How does a helical binder grip a surface where aromatic rings sit among charged side chains? The rings offer nonpolar area to cover, while the charges need either a partner or continued access to water. That is the problem posed by this site on a thioredoxin family protein from Clostridium. All structures and outcomes here are computed rather than measured, and they may be mistaken.

The target sequence: MNNESLEEILHSIKDNKLSLILASTKNCGVCTSIEPRVEYLVNKYPNINYKHIFIDSMIKASGEFTIFTVPTIIMFAQGKEVHRESRFIDFENLEFEISRWYDYLFN

The starting design, a 78-residue minibinder: HHHHSRRGRRRRQEILEELNERQEELRQLRRRIVEELGEAIAEEGPGSERAQRLREEAEAANALLRENVEDNFRVAAQ

Computed backbone of the complex, before any changes:
């Protein structure tokens, strides 16, 4: 679950229509405070492939996903990056993006 | 110009291909900026003027990528 390899995560992004990655570090207070809200939002959409990764434990992920600050949320549609938010997550906008891509991909 | 015609569908596909190519170019640009940012942090510290400028450039690249995805979605969702 949270111990997947980077390769496994990349495969899951390619294998799913819609994926959402939350990137954080263990000592990031903002990351910790927003994580439950991200999970609640994602759980409203049963077909989202959600991955929470800790880039201080998965150093190569920061290069692969081009992450230079935390928290970072990245959405992939059909394996391609379609949305990204960093530091100050705008949950209203994030929910809008999730909803419109979910509707496009699954309805 | 007919969005439902074979000619209109082909033109939309050409625009989408151009947007996909631009997306990859912008992603590669962002990757280079973030790599240089990592070097600046290692050599000069995370608070250096060079690191700050590269951080701003990475954010600008993210904005361009966001705009390109929005253009792609508008064309694809027509």
């Amino acid at each position: 679950m949270n111990n997947e390899s980077l390769e496994e995560i990349l495969h899951s992004i390619k294998d799913n229509k819609l994926s959402l990655i939350l990137a954080s570090t263990k000592n990031c207070g903002v990351c910790t405070s927003i994580e439950p809200r991200v999970e609640y939002l994602v759980n409203k959409y049963p077909n989202i492939n959600y991955k929470h990764i800790f880039i201080d434990s998965m150093i190569k992920a920061s290069g692969e996903f081009t992450i230079f600050t935390v928290p970072t949320i990245i959405m992939f549609a059909q394996g391609k990056e379609v949305h990204r938010e960093s530091r100050f997550i705008d949950f209203e906008n994030l929910e809008f993006e999730i909803s419109r891509w979910y509707d496009y991909l699954f309805n | 110009h007919h969005h439902h015609s074979r000619r209109g569908r082909r033109r939309r596909q050409e625009i989408l291909e151009e947007l996909n190519e631009r997306q990859e170019e912008l992603r590669q640009l962002r990757r280079r900026i973030v790599e240089e940012l990592g070097e600046a942090i290692a050599e000069e510290g995370p608070g250096s003027e060079r690191a700050q400028r590269l951080r701003e450039e990475a954010e600008a690249a993210n904005a361009l990528l966001r705009e390109n995805v929005e253009d792609n979605f508008r064309v694809a969702a027509q």

From the binder's first helix, R30 pairs with target E81, R31 hydrogen-bonds to the backbone of target G63, and V34 rests on the target's loop residues T66 and F68. From the second helix, V69 meets target V82 on a strand, and F73 lies against R100, W101 and Y104 on a target helix. Each variant is made from the incumbent, the best design so far, and compared with it.

Do N62E and F73W together make this a better binder? Yes, they are predicted to, and both are carried forward. On the second helix, N62 only grazes target F68 and R84, whereas E62 lies against both and hydrogen-bonds to target S86. W73 meets the same target residues as F73, namely R100, W101 and Y104, with a broader ring. Hydrogen bonds also appear from binder Q23, R31 and R66 to target K80, T66 and the R84 backbone, respectively. This variant alone cannot divide the credit between the changes.

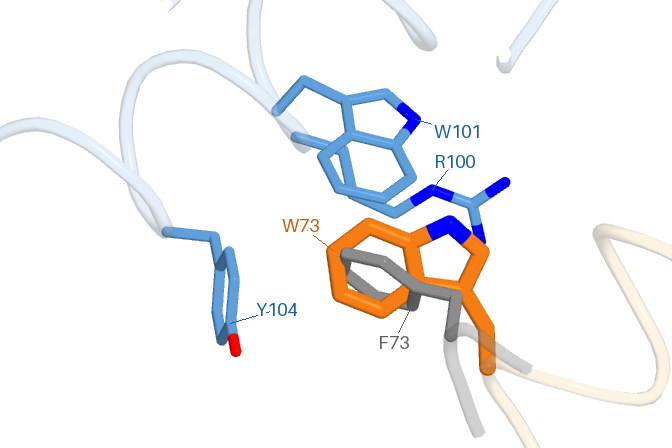
F73W beside target R100, W101 and Y104, with the old side chain in gray, the new one in orange and the target's residues in blue. The close-ups each come from a single predicted structure, whose polar contacts are dashed; the description keeps to bonds found in a majority of the models.

Is binding increased, decreased or unchanged by R31K? Greatly decreased, in the prediction. On the first helix, R31 hydrogen-bonds to the target's G63 backbone and to T66, while lysine hardly reaches either. Binder A58 and E59 also lose their hold on target F68. Since the positive charge is kept, arginine's reach and its flat, hydrogen-bonding guanidinium group are the likely difference.

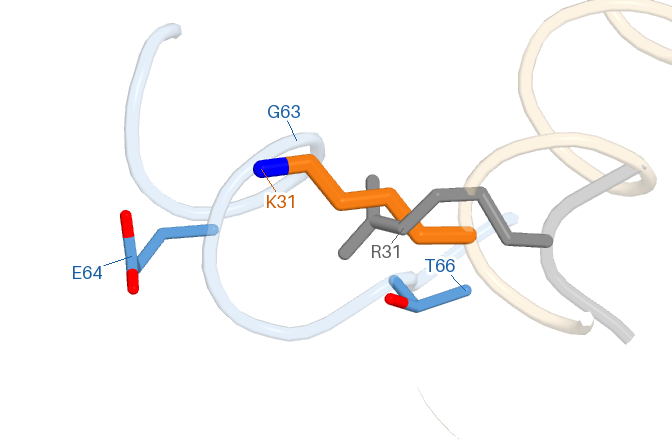
R31K with target G63, E64 and T66.

Does W73F compromise binding relative to the incumbent? Yes, predicted binding suffers badly. Phenylalanine still touches target R100, W101 and Y104, though binder R31 loses its hydrogen bond to target T66 and binder E59 leaves target F68. Because E62 stays, this reversal isolates the value of W73 in this design. The larger indole probably covers the target's helical patch more fully.

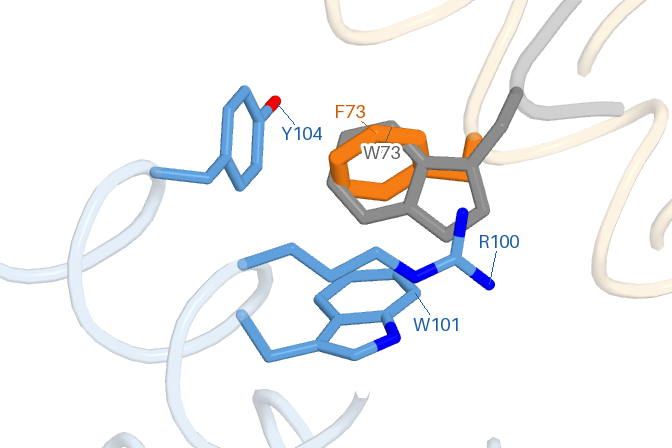
W73F against target R100, W101 and Y104.

Would V34Y with R66Y disrupt binding to the target? Yes, severe disruption is predicted. In the incumbent, V34 sits on target T66 and F68, while R66, on the second helix, leans on target H83 and hydrogen-bonds to the R84 backbone. The variant cannot be placed reliably, so its contacts are unknown. Tyrosine may crowd the loop at one position or forfeit the backbone bond at the other.

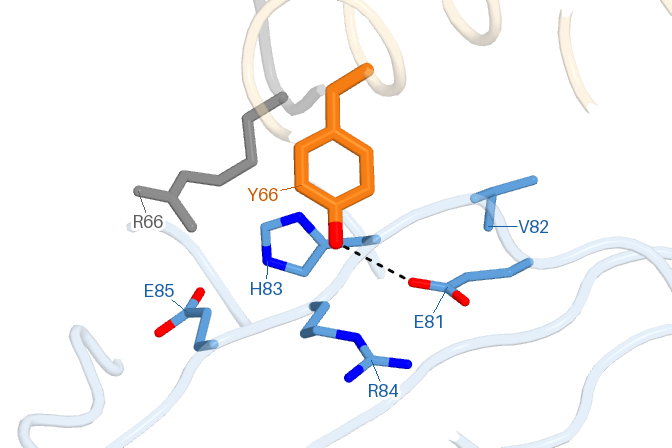
R66Y alongside target E81, V82, H83, R84 and E85.

Do E59I and W73F make a better binder? No, a far worse one by the computation. On the second helix, I59 keeps glutamate's contact with target F68 but cannot form its salt bridge to target R87. F73 again touches target R100, W101 and Y104 with a smaller ring. W73F is very costly alone, so the isoleucine's share is unclear.

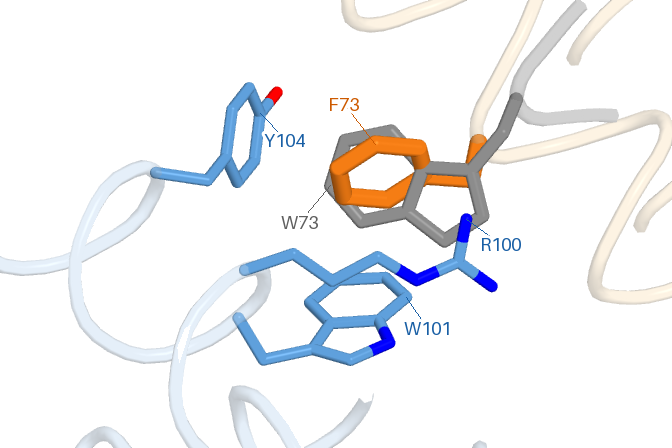
W73F near target R100, W101 and Y104.

Does E59W leave binding increased, decreased or unchanged? Decreased, and the predicted drop is large. Binder E59 both touches target F68 and pairs with target R87, but no dependable arrangement emerges with tryptophan there. The lost charge, the added bulk or both could be responsible. An aromatic neighbor on the target is evidently no guarantee that another ring will fit.

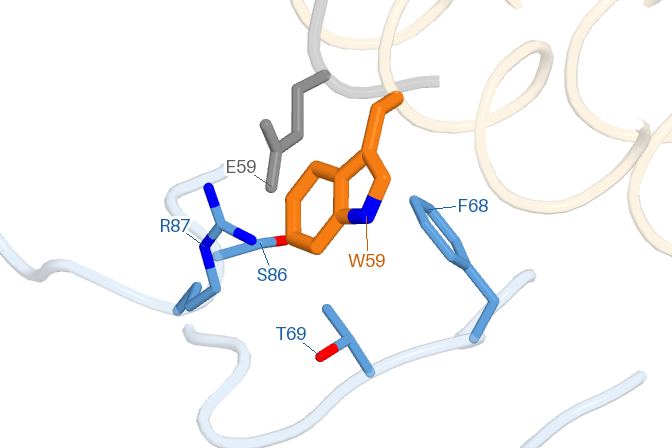
E59W with target F68, T69, S86 and R87.

Does R31T compromise binding compared with the incumbent? Yes, it is expected to do so heavily, and the binder's position becomes uncertain. Threonine can hydrogen-bond, but it is probably too short to span the gap that arginine crosses to target G63 and T66. Its branching close to the backbone also suits a helix less well.

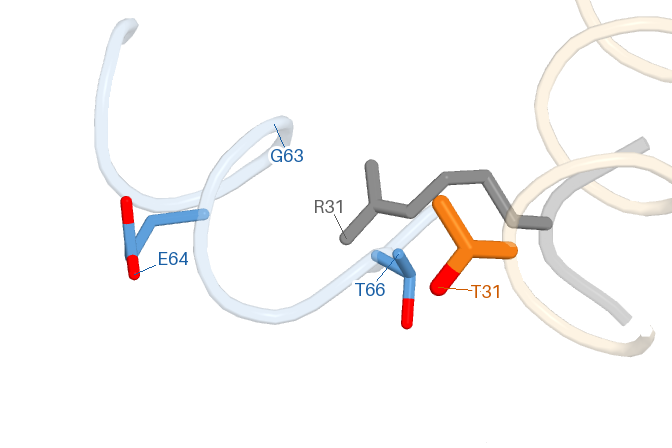
R31T beside target G63, E64 and T66.

Would V34Q and W73D disrupt binding? Yes, modelled binding is far poorer, with no trustworthy structure to inspect. Both changes put polar groups where the binder had nonpolar contact, V34 on target T66 and F68, and W73 on target R100, W101 and Y104. Aspartate might in principle pair with that arginine, but it offers little surface to the rings. Either change could account for the loss.

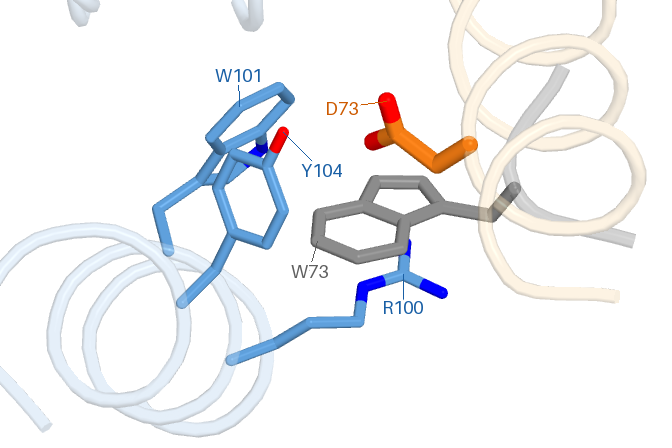
W73D, laid onto the incumbent's pose, with target R100, W101 and Y104.

Does R31Q make this a better binder? No, it is predicted to be much worse, and no clear binding geometry is found. Glutamine's amide can donate hydrogen bonds, but it is neutral and shorter than the arginine that reaches target G63 and T66. Together with lysine and threonine, it suggests that neither charge nor polarity alone is enough here.

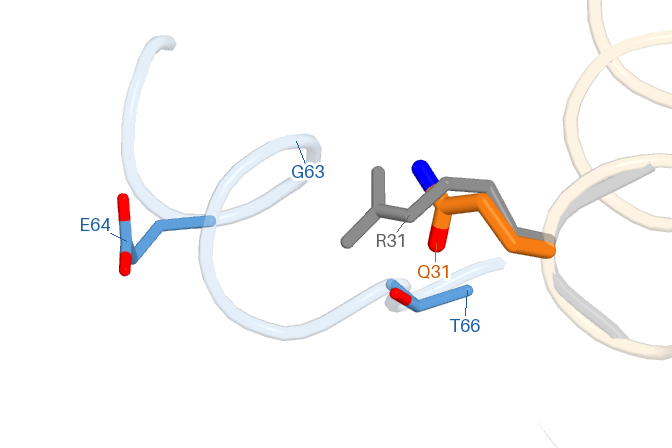
R31Q, laid onto the incumbent's pose, with target G63, E64 and T66.

Is binding raised, lowered or unchanged by R30V with A58G? Sharply lowered, according to the prediction. In the incumbent, R30 lies on target T66 and pairs with E81, despite the target's positive R84 nearby, and A58 touches target F68 from the second helix. The variant's contacts cannot be read with confidence. Valine cannot make the salt bridge, and glycine removes a methyl group and tends to loosen helices, so both are plausible causes.

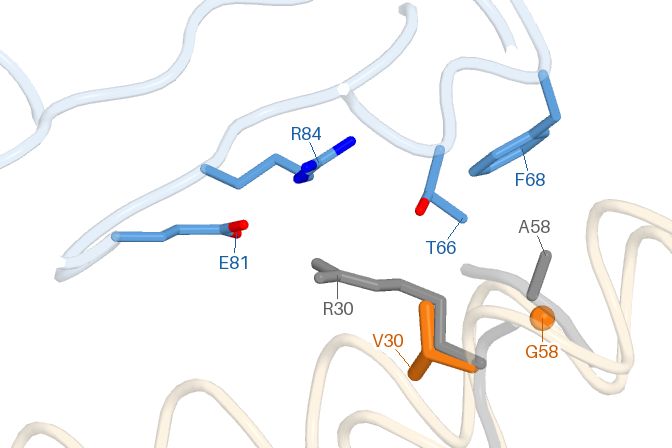
R30V and A58G, laid onto the incumbent's pose, with target T66, F68, E81 and R84.

Does L37K compromise binding relative to the incumbent? Yes, the computed penalty is large. L37, on the first helix, rests against target F68, and the lysine variant finds no convincing place on the target. A charged group beside that ring may be costly to strip of water.

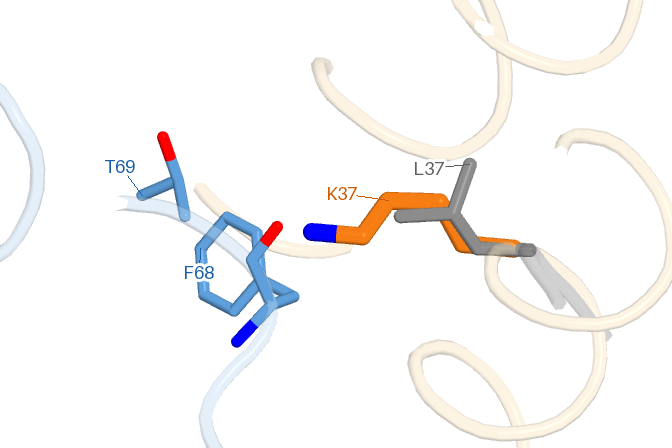
L37K, laid onto the incumbent's pose, with target F68 and T69.

Would V34T disrupt binding to the target? Yes, it is predicted to disrupt it badly, leaving the complex ill defined. Threonine has nearly valine's shape, with a hydroxyl in place of a methyl. That points to nonpolar character as what binder position 34 needs against target T66 and F68, a reading consistent with the paired variants that carry glutamine or tyrosine there.

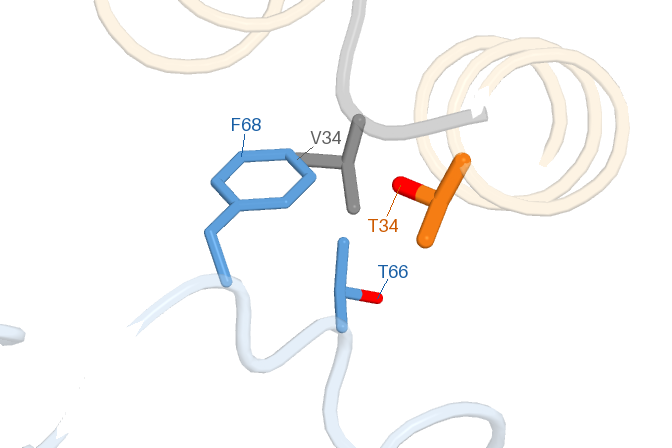
V34T next to target T66 and F68.

Do Q23W and E59I make a better binder? No, the prediction is for a far worse one. On the first helix, W23 lies against target K80 but gives up glutamine's hydrogen bond to it. I59 loses the salt bridge to target R87 and scarcely meets that residue or F68. Binder R31 and E62 also lose their hydrogen bonds to target T66 and S86. Trading polar partnerships for nonpolar bulk may be the cost, though neither change is tested alone.

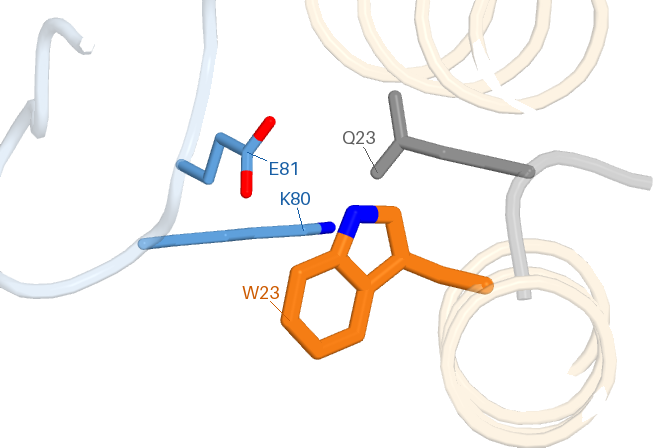
Q23W with target K80 and E81.

Is binding increased, decreased or unchanged by L65M with N72F? Increased, as modelled, and this variant becomes the incumbent. Neither second-helix position had a steady contact before. Now M65 lies along target E81, and F72 meets target W101 and Y104 beside binder W73. On the first helix, E21 gains a salt bridge to target K80, Q23 moves its hydrogen bond to the target's E81 backbone, and R31 gives up its bonds to target G63 and T66. The added coverage probably outweighs those losses, but the credit belongs to the pair.

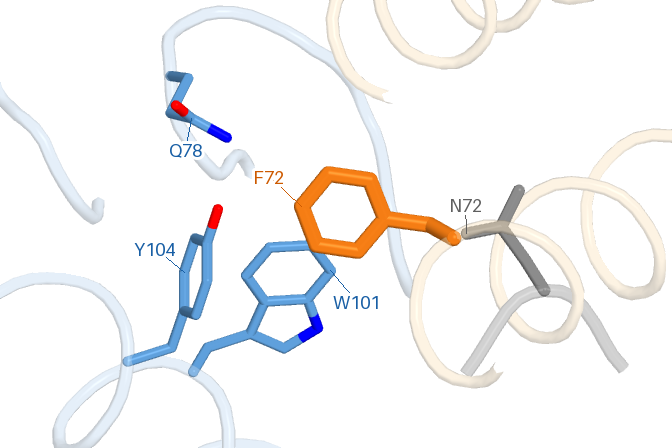
N72F among target Q78, W101 and Y104.

Do E21W and R30Y compromise binding relative to this incumbent? Yes, predicted binding falls steeply, and the variant has no reliable placement. Each change removes a charge used in a salt bridge, binder E21 with target K80 and binder R30 with target E81. Any relief from repulsion between R30 and target R84 appears insufficient to offset the combined changes.

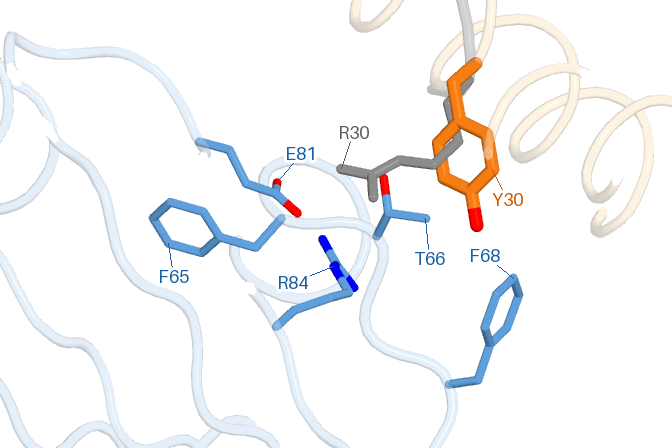
R30Y, laid onto the incumbent's pose, with target F65, T66, F68, E81 and R84.

Would R31K with F72N disrupt binding? Yes, a large loss is expected. In this incumbent R31 forms a salt bridge with target E64, whereas K31 rests on target T66 instead. N72 gives up the ring's contact with target W101 and Y104. The binder shifts, bringing its R12 and I15 onto target Y104 while its E21, Q23 and E24 lose contacts with target K80. Weakening two separate anchors may be what lets it slide.

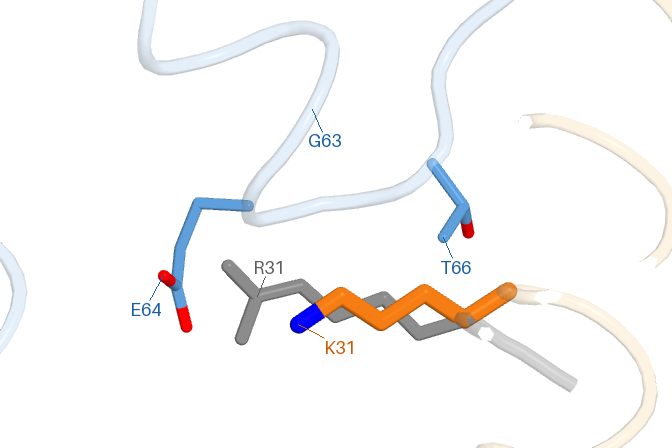
R31K near target G63, E64 and T66.

Does N20L make this a better binder? Yes, it is predicted to, and the change is kept. On the first helix, N20 only brushes target Q78 and K80, while leucine settles against K80 and W101. One turn away, binder L16 gains contact with target Y104, although Q23 no longer leans on target K80. Leucine plausibly suits the spot because lysine's carbon chain and tryptophan's ring both offer nonpolar surface. It also favors a helix more than asparagine does.

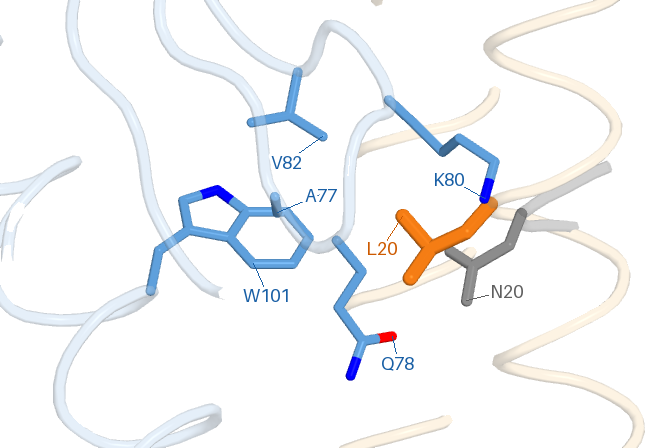
N20L with target A77, Q78, K80, V82 and W101.

Do R27L and M65Q increase binding, decrease it or leave it unchanged? They decrease it, in the prediction, so the incumbent stays. On the first helix, R27 forms a salt bridge with target E64, hydrogen-bonds to its backbone and lies against target E81. L27 loses the E64 interactions, and both L27 and Q65 only skim E81, which M65 also used to cover. New hydrogen bonds from binder R30 to target T66 and from R31 to the target's E64 backbone apparently do not compensate. The two changes cannot be judged separately.

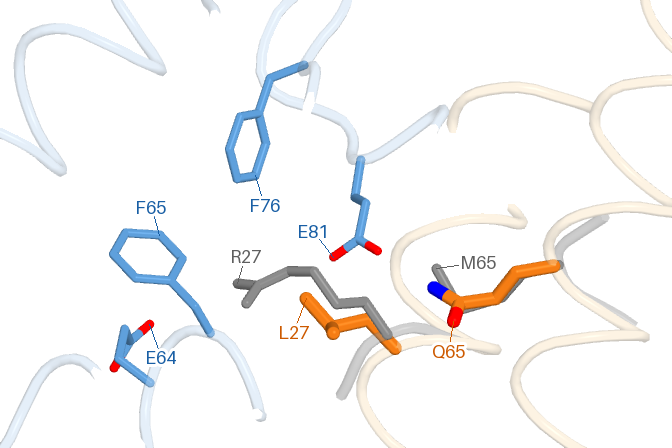
R27L and M65Q with target E64, F65, F76 and E81.

Which design ranks best overall? It is the one carrying N20L, N62E, L65M, N72F and F73W. It is predicted to bind far better than the start, and its interface is modelled with confidence.

Its sequence: HHHHSRRGRRRRQEILEELLERQEELRQLRRRIVEELGEAIAEEGPGSERAQRLREEAEAAEALMRENVEDFWRVAAQ

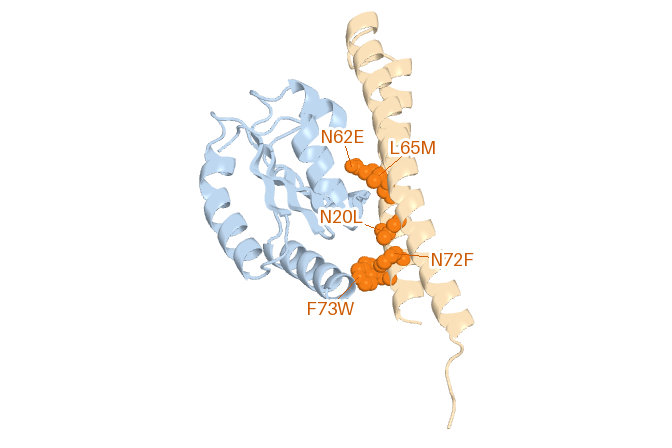
The whole final complex, with the target in pale blue, the binder in pale orange and the side chains that differ from the start as orange spheres.

What does this target want from a binder? The predictions favor broad nonpolar cover over the target's R100, W101 and Y104, supplied by binder W73, F72, L20 and L16. Single changes support W73 and L20, while F72 is supported only in combination. Along the target's strand, binder M65 and V69 cover E81 and V82, and the target's T66 and F68 loop appears to prefer a compact, nonpolar valine at binder position 34.

Around those patches, the predictions favor long side chains of complementary charge: binder R27 and R31 for target E64, R30 for target E81, E21 for target K80 and E62 for target R84. Binder Q23 adds a hydrogen bond to the target's E81 backbone. The evidence is most direct for R31, where lysine, glutamine and threonine each fare far worse.

The predictions argue against shrinking binder W73, putting polar groups at positions 34 or 37 beside target F68, and replacing E59 with tryptophan. More tentatively, since much of the evidence comes from paired changes, they also discourage trading the binder's salt bridges for nonpolar side chains.